Researcher: The target is a bacterial protein with a putative pyridoxamine 5'-phosphate oxidase domain: MSTSVTPASLEAALRERGAGAYVVTVGEAGAPHVVAAAVTPHAEGLLAEVGSRTASNARARGQVSLLYPARHDGDYSLIVDAMATPDPGGDGSRLRLTPTRAVLHRPGPALSPAASACGSDCVPIPLSSPR

The starting design is an antibody Fv: VH: QVQLVQSGAEVVKPGASVKVSCKASGYTSFFLAVHWVRQAPGQGLEWIGSINPLFGITNYAQKFQGRATLTVDTSISTAYMELSRLRSDDTAVYYCTRKTLVGGEFVRVWGKGTTVTVSS VL: DIVMTQTPLSLSVTPGQPASISCKSSQSLQYTDGNSGLSWYLQKPGQSPQSLIYKGSNRVSGVPDRFSGSGSGTDFTLKISRVEAEDVGVYYCGQDYAYPYTFGSGTKVEIK

Co-folded model of the target and the binder:
Amino acid sequence: MSTSVTPASLEAALRERGAGAYVVTVGEAGAPHVVAAAVTPHAEGLLAEVGSRTASNARARGQVSLLYPARHDGDYSLIVDAMATPDPGGDGSRLRLTPTRAVLHRPGPALSPAASACGSDCVPIPLSSPR
Amino acid sequence: QVQLVQSGAEVVKPGASVKVSCKASGYTSFFLAVHWVRQAPGQGLEWIGSINPLFGITNYAQKFQGRATLTVDTSISTAYMELSRLRSDDTAVYYCTRKTLVGGEFVRVWGKGTTVTVSS
Amino acid sequence: DIVMTQTPLSLSVTPGQPASISCKSSQSLQYTDGNSGLSWYLQKPGQSPQSLIYKGSNRVSGVPDRFSGSGSGTDFTLKISRVEAEDVGVYYCGQDYAYPYTFGSGTKVEIK
């Protein structure tokens, strides 16, 4: 079993996975909308290049998620929840994303006390000091 | 409530460098940019630059490019600002500031400031 | 650089009376969601700045409702409906729309 998680560093997890992610937004009436997009580092977080519907959803409902799928069976997917805001000066096709939560996740039983709260094999990546 | 704890006052000679620290007390937002702003005596606020701990991305106001160096040590929740080749007009209070997530919104908090006095 | 022009430079206000501070930017600070990258800060004597208003008009939690921010685009106003003694200090507008971040020159509010 791979334990490549590590370190508890969002930067390392993102670098391992590259720029490609699925961006999940919420449409009117609560419908999910999922697209593949490039997500890159930015001075204020991450920058996502998206289409008009994803941008419109994020403008109306700023809580969004990024999914970086596992590459092989047994690997973790990376899930990053974020708050989205428009990137200035653009035509609305770019979003600034500020991460608020991150977790490594794969199907299967909880294998640690930290994973028991999510009910599956997950490893939180801290975004804040433990104390 | 998050507090930004800054290092103590410094008195330095022209030509020297100074390094100011800014440590987040309690909850910290390691992954949000830390900004540095200074205020000369009796004057307004002047942005120096920013560093995002996520990937170490830095930005500097043109006036400070080449003289200011921003770094972070995420293991101790501390950001640093170093300013080199100091001049008398660098005498100021230096603030760090960053956003924190409170109730689903990002709220900006400021450190108490570090007084740097450049005297010959 | 975005130039922030703040007026007046000082206000002397009778307790309980309103105060109004203007801030104009050299270019629009408005995002496509209608919010603006404009904040208002109060620096009380001997203290660091504290946030009052963000995104042009949103009051920071805990800030009294006598403070209100309005405006969009390039013209912004901070109003204090009834000035109290604790409101004394220097008020700054600042833009976080684009680097470099820039600030108005400040408005000193005093009680007369």

Numbering is sequential along each chain. How does it sit?

Modeller: Structures and outcomes here are computed estimates, not measurements. Heavy-chain CDR1 lies along target L127 to S129, and CDR2 covers the L10 to L14 helix and P41 to A43. Light-chain CDR1 rests on target P86 and P88, while both chains hydrogen-bond to E44.

Researcher: The first trial is heavy-chain Y27->V + A33->S. Y27 rests on target S128, and A33 grazes A43 and E44. Is binding tightened or loosened?

Modeller: Greatly loosened, the prediction suggests, with no reliable pose. Valine may be too short to replace the ring, though serine could share the blame.

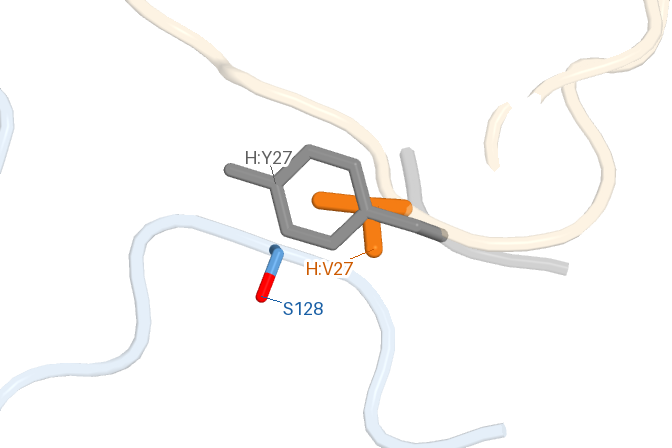
Heavy-chain Y27->V overlaid on the earlier pose near target S128, with the old side chain gray, the new orange and target residues blue. Dashes in these pictures mark polar contacts in a single prediction; the discussion ignores those that don't recur across predictions.

Researcher: Does heavy-chain A33->G + light-chain D33->K favour binding or disfavour it? The alanine skims target A43 and E44; the aspartate meets R59 and P86.

Modeller: It is predicted to disfavour it strongly, leaving the placement uncertain. Lysine may repel target R59, and glycine may slacken its loop.

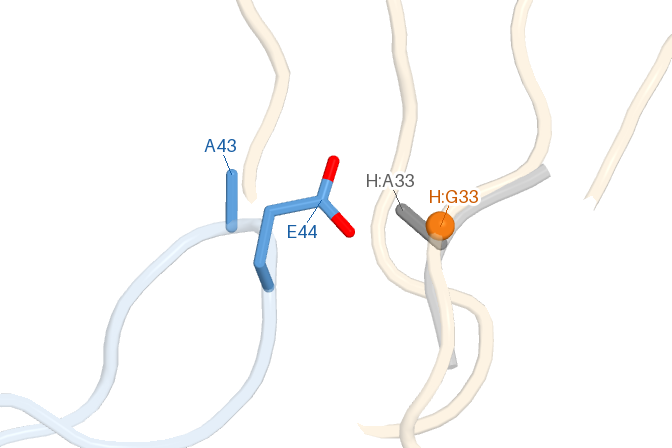
Heavy-chain A33->G beside target A43 and E44.

Researcher: Does heavy-chain L54->S + light-chain T32->S + D33->W at least match the start? L54 contacts target L10, E11, L14 and L46, T32 brushes the P86 to G92 loop, and D33 meets R59 and P86.

Modeller: It surpasses it in the predictions and becomes the working design. Light-chain W33 spreads over target A58, R59 and A84 to P86, and its backbone hydrogen-bonds to R59. Both serines make only glancing contact. The broad ring plausibly outweighs the lost leucine packing, though no mutation is isolated.

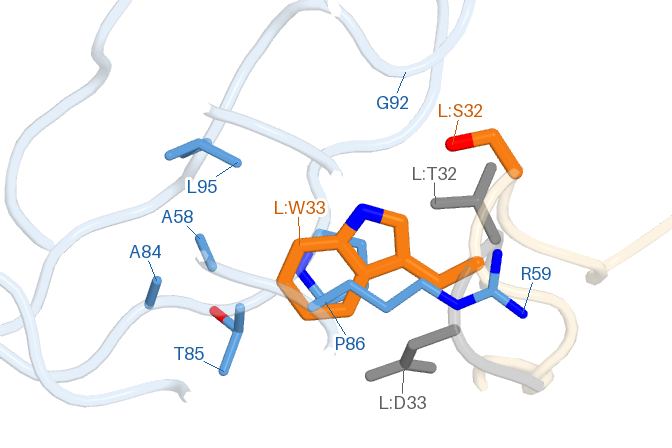
Light-chain D33->W + T32->S among target A58, R59, A84 to P86 and G92.

Researcher: Heavy-chain H35 hydrogen-bonds to target E44, and light-chain Y31 covers P86 to P88. What does heavy-chain H35->R + light-chain Y31->V do to binding?

Modeller: Predicted binding is much looser, without a dependable pose. Arginine complements glutamate's charge but may not fit, and valine gives up a ring suited to stacking on prolines.

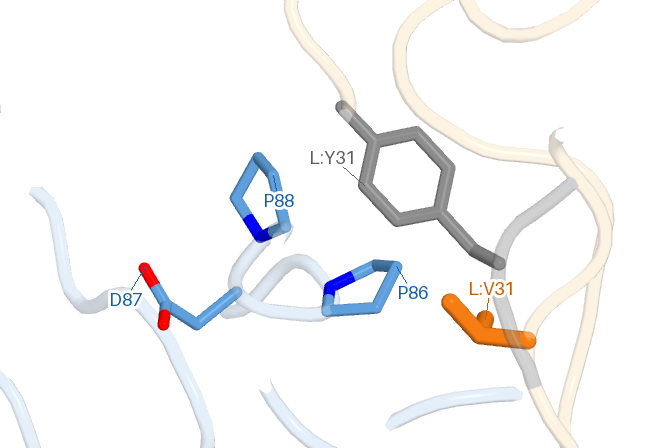
Light-chain Y31->V by target P86, D87 and P88.

Researcher: Is heavy-chain L32->F + light-chain W33->P favourable? L32 touches target T98, and W33 spans A58, R59 and A84 to P86.

Modeller: Highly unfavourable, by prediction, and no clear pose emerges. Proline lacks both the broad ring and a backbone NH, which may matter beside target R59.

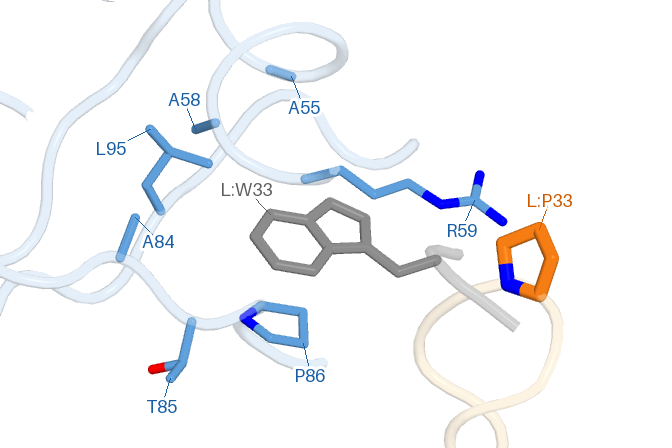
Light-chain W33->P overlaid on the earlier pose near target R59 and A84 to P86.

Researcher: Does heavy-chain F30->L + F106->Y keep up with the working design? F30 lines target L127 to S129, and F106 contacts M83, T85 and T98.

Modeller: It roughly matches it, as computed, but is not adopted. L30 keeps target L127 and S128, and Y106 keeps only T98. Heavy-chain F31 picks up target L127, perhaps compensating.

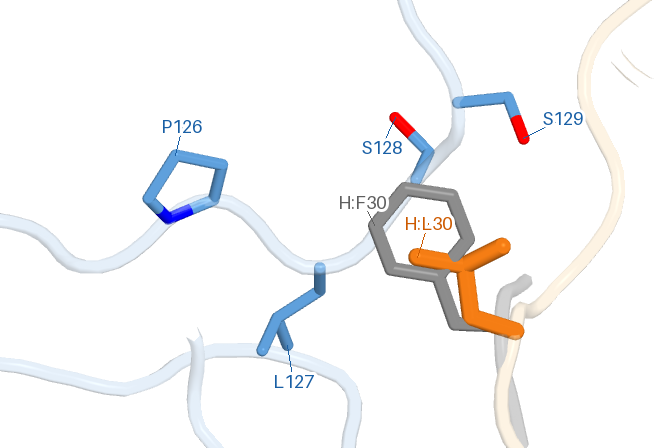
Heavy-chain F30->L along target P126 to S129.

Researcher: With heavy-chain T28->I + light-chain Y31->F, is binding tighter or looser? T28 hydrogen-bonds to target S129, and Y31 covers P86 to P88.

Modeller: Tighter, the modelling indicates, so both join the working design. F31 retains those contacts, suggesting the hydroxyl is dispensable, while I28 only grazes target L127 to S129. Heavy-chain S54 and L101 gain packing on target E11 and T100, but the source of the improvement is unclear.

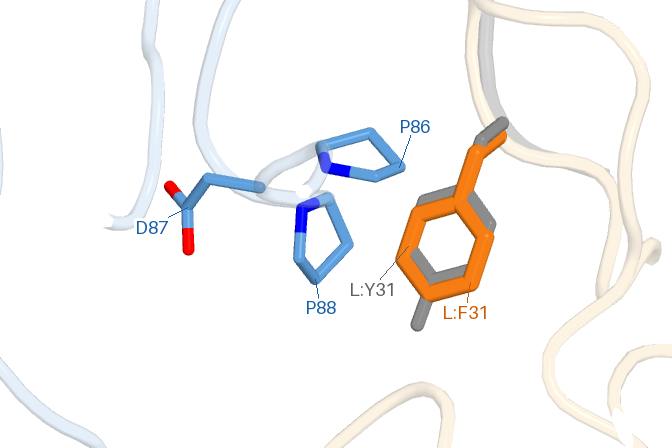
Light-chain Y31->F against target P86, D87 and P88.

Researcher: Does heavy-chain I28->A + light-chain Y101->H help or hinder? I28 skims target L127 to S129, and Y101 hydrogen-bonds to E44.

Modeller: It hinders predicted binding. A28 still brushes the target, but H101 makes no lasting contact, probably being too short to reach target E44.

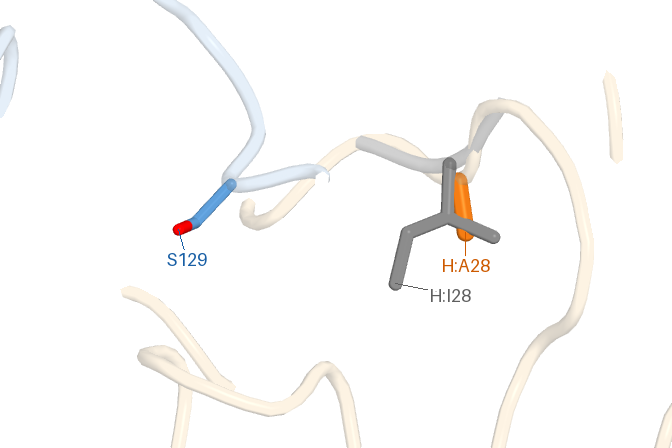
Heavy-chain I28->A near target S129.

Researcher: Is light-chain F31->Y + W33->K at least as good as the working design? F31 covers target P86 to P88; W33 contacts A58, R59, A84 to P86 and L95.

Modeller: No, it is expected to fall far short. Y31 keeps both target prolines, while K33 loses stable contact. Tyrosine served earlier, so losing tryptophan for a positive charge near target R59 is the likelier cause.

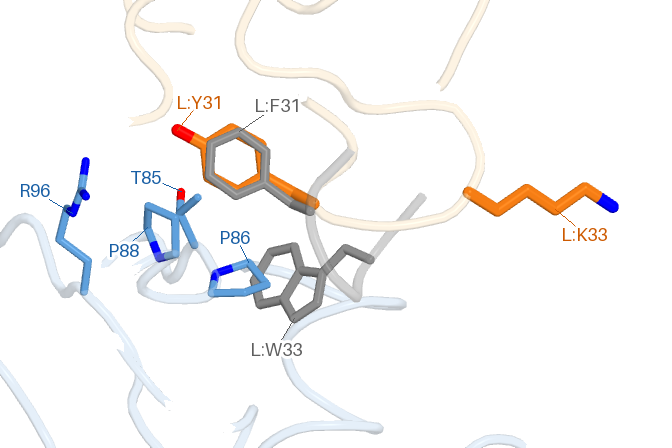
Light-chain W33->K + F31->Y near target T85, P86, P88 and R96, with the old binder overlaid on the new pose.

Researcher: Heavy-chain S29 brushes target T98, P99 and L127. Light-chain Y99 contacts A43 and hydrogen-bonds to E44. Does heavy-chain S29->E + light-chain Y99->F tighten binding or loosen it?

Modeller: It loosens it sharply in the modelling, with no convincing pose. Phenylalanine cannot donate that hydrogen bond, and glutamate may sit badly among largely nonpolar neighbours.

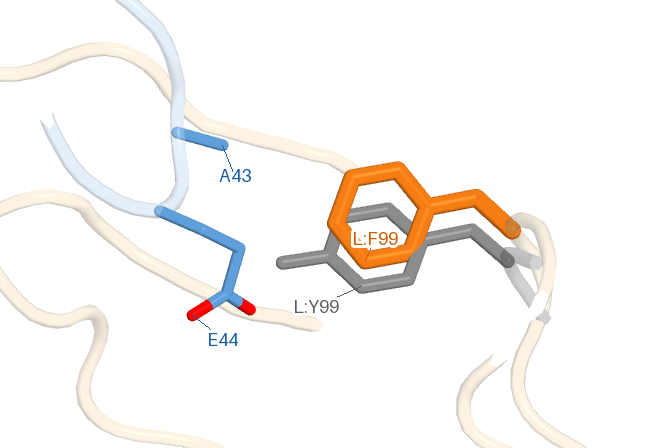
Light-chain Y99->F beside target A43 and E44.

Researcher: Is heavy-chain H35->G + light-chain Y99->K favoured or disfavoured? Both original residues hydrogen-bond to target E44.

Modeller: The prediction disfavours it heavily, and the docking is unresolved. A positive charge apparently cannot replace well-placed hydrogen-bonding rings.

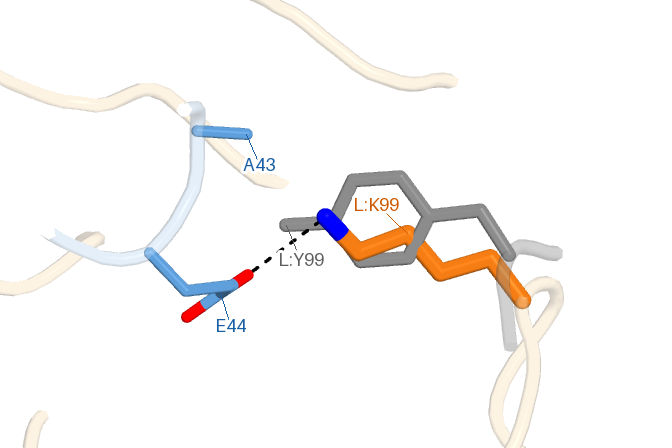
Light-chain Y99->K facing target A43 and E44.

Researcher: Does heavy-chain L32->T + light-chain F31->I + S32->T hold its own? L32 touches target T98, F31 covers P86 to P88, and S32 grazes R59 and G92.

Modeller: No, predicted binding is far weaker. Light-chain T32 gains packing on target D91 and G92, but I31 keeps only P88, and heavy-chain T32 hardly reaches T98. Branched isoleucine probably covers the prolines less well than a flat ring.

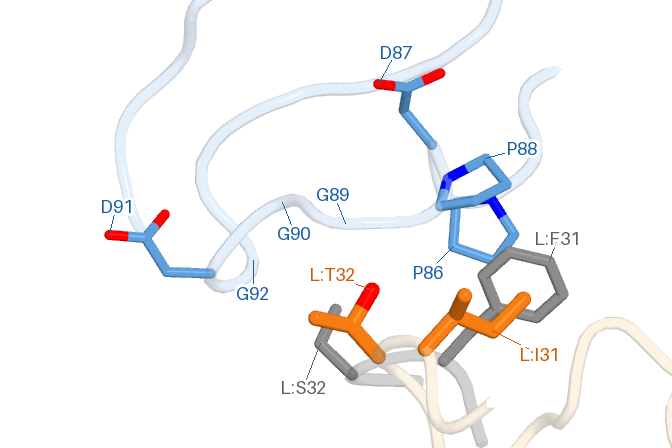
Light-chain F31->I + S32->T along target P86 to G92.

Researcher: How does light-chain W33->Y + Y101->L shift binding? W33 spans the target patch from R59 to P86 and L95, and Y101 hydrogen-bonds to E44.

Modeller: It is modelled as much looser. Y33 retains only target R59 and P86, and L101 has no persistent contact. The smaller ring and the missing hydroxyl may both cost.

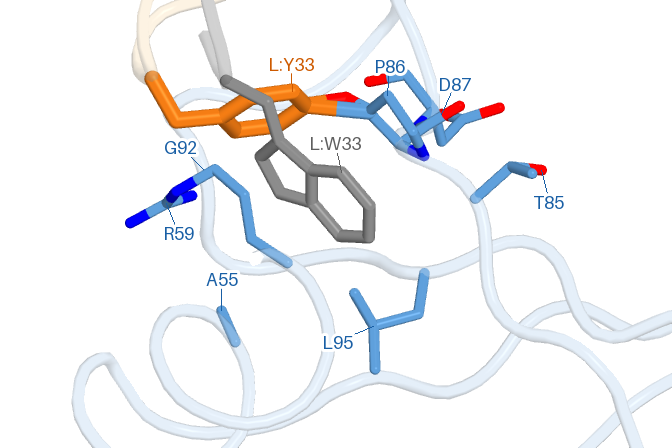
Light-chain W33->Y near target R59, T85, P86 and L95.

Researcher: Does heavy-chain N52->H + light-chain F31->L favour binding? N52 hydrogen-bonds to the backbone of target H42 and A43, and F31 covers P86 to P88.

Modeller: It is computed to disfavour it severely, giving no trustworthy pose. Histidine may miss asparagine's bonding geometry, and leucine offers the prolines no ring.

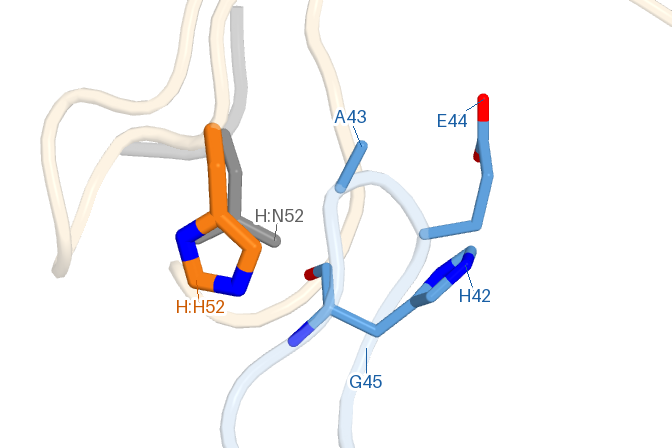
Heavy-chain N52->H beside target H42 to G45.

Researcher: Does heavy-chain F55->L + light-chain N35->F equal the working design? F55 contacts target E11, P41 and L46, while N35 just reaches P86.

Modeller: It exceeds it, by prediction, and both are carried forward. L55 moves to target L10, and F35 lies against P86. Heavy-chain G26 and Y27 gain hydrogen bonds to target S129 and S128, though contacts with L14, T98 and H42 slip elsewhere. Another ring on proline may help, but the credit cannot be divided.

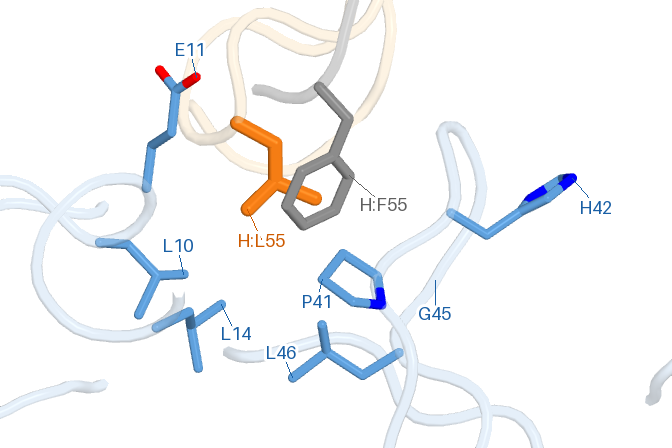
Heavy-chain F55->L among target L10, E11, L14, P41 and L46.

Researcher: Heavy-chain F31 nestles among target L10, G45, L46, T98 and P99, and light-chain F31 covers P86 to P88. Is binding tightened or loosened by heavy-chain F31->S + light-chain F31->A?

Modeller: Greatly loosened, the predictions say. The serine contacts only target P99, hydrogen-bonding to its backbone, and the alanine keeps only P88. The heavy-chain G26 and Y27 bonds also vanish. Small side chains probably leave too much nonpolar surface uncovered.

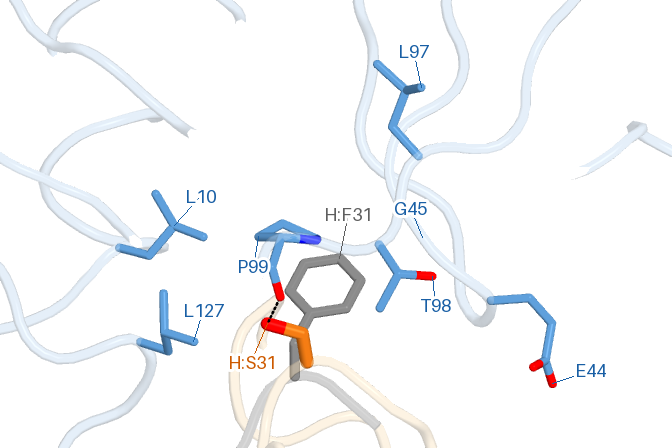
Heavy-chain F31->S near target L10, G45, T98 and P99.

Researcher: Is heavy-chain I28->L + light-chain Y101->N favourable or unfavourable? I28's backbone hydrogen-bonds to target S129, and Y101's side chain to E44.

Modeller: Very unfavourable, as computed, with no settled pose. Leucine could keep backbone bonds, so asparagine failing to reach target E44 seems the likelier cause.

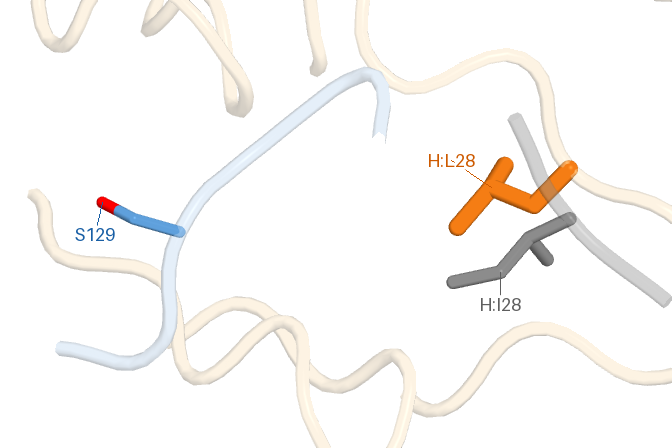
Heavy-chain I28->L beside target S129.

Researcher: Which design is best overall?

Modeller: The one with heavy-chain T28->I + L54->S + F55->L and light-chain Y31->F + T32->S + D33->W + N35->F. It is predicted to bind far better than the start, with a confidently placed interface: VH: QVQLVQSGAEVVKPGASVKVSCKASGYISFFLAVHWVRQAPGQGLEWIGSINPSLGITNYAQKFQGRATLTVDTSISTAYMELSRLRSDDTAVYYCTRKTLVGGEFVRVWGKGTTVTVSS VL: DIVMTQTPLSLSVTPGQPASISCKSSQSLQFSWGFSGLSWYLQKPGQSPQSLIYKGSNRVSGVPDRFSGSGSGTDFTLKISRVEAEDVGVYYCGQDYAYPYTFGSGTKVEIK

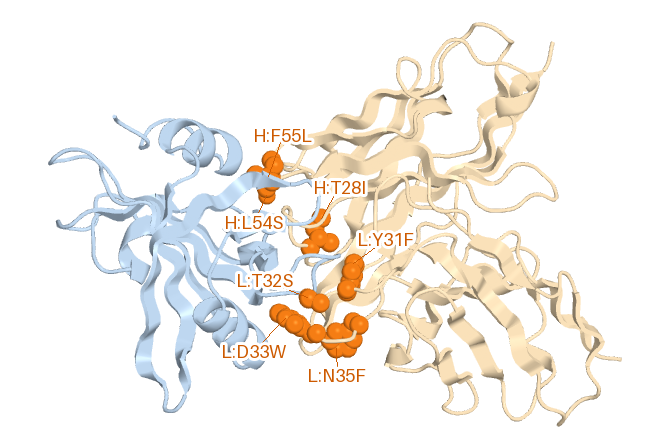
The final complex, with the target pale blue, the binder pale orange and side chains that differ from the start as orange spheres.

Researcher: What does this target want from a binder?

Modeller: The mutations come in groups, so single-position lessons are inferences. The predictions favour light-chain rings around target P86: phenylalanine or tyrosine at 31, tryptophan at 33 and possibly phenylalanine at 35. For target E44, they favour hydrogen bonds from heavy-chain H35 and light-chain Y99 and Y101, with heavy-chain N52 holding the neighbouring backbone. Heavy-chain F31 suits the nonpolar patch by target L10 and L46, and Y27 suits the tail around S128. Heavy-chain 30, 54, 55 and 106 appear more forgiving.

The predictions argue against non-aromatic residues at light-chain 31, lysine or proline at light-chain 33, and replacing E44's partners, even with positive charges.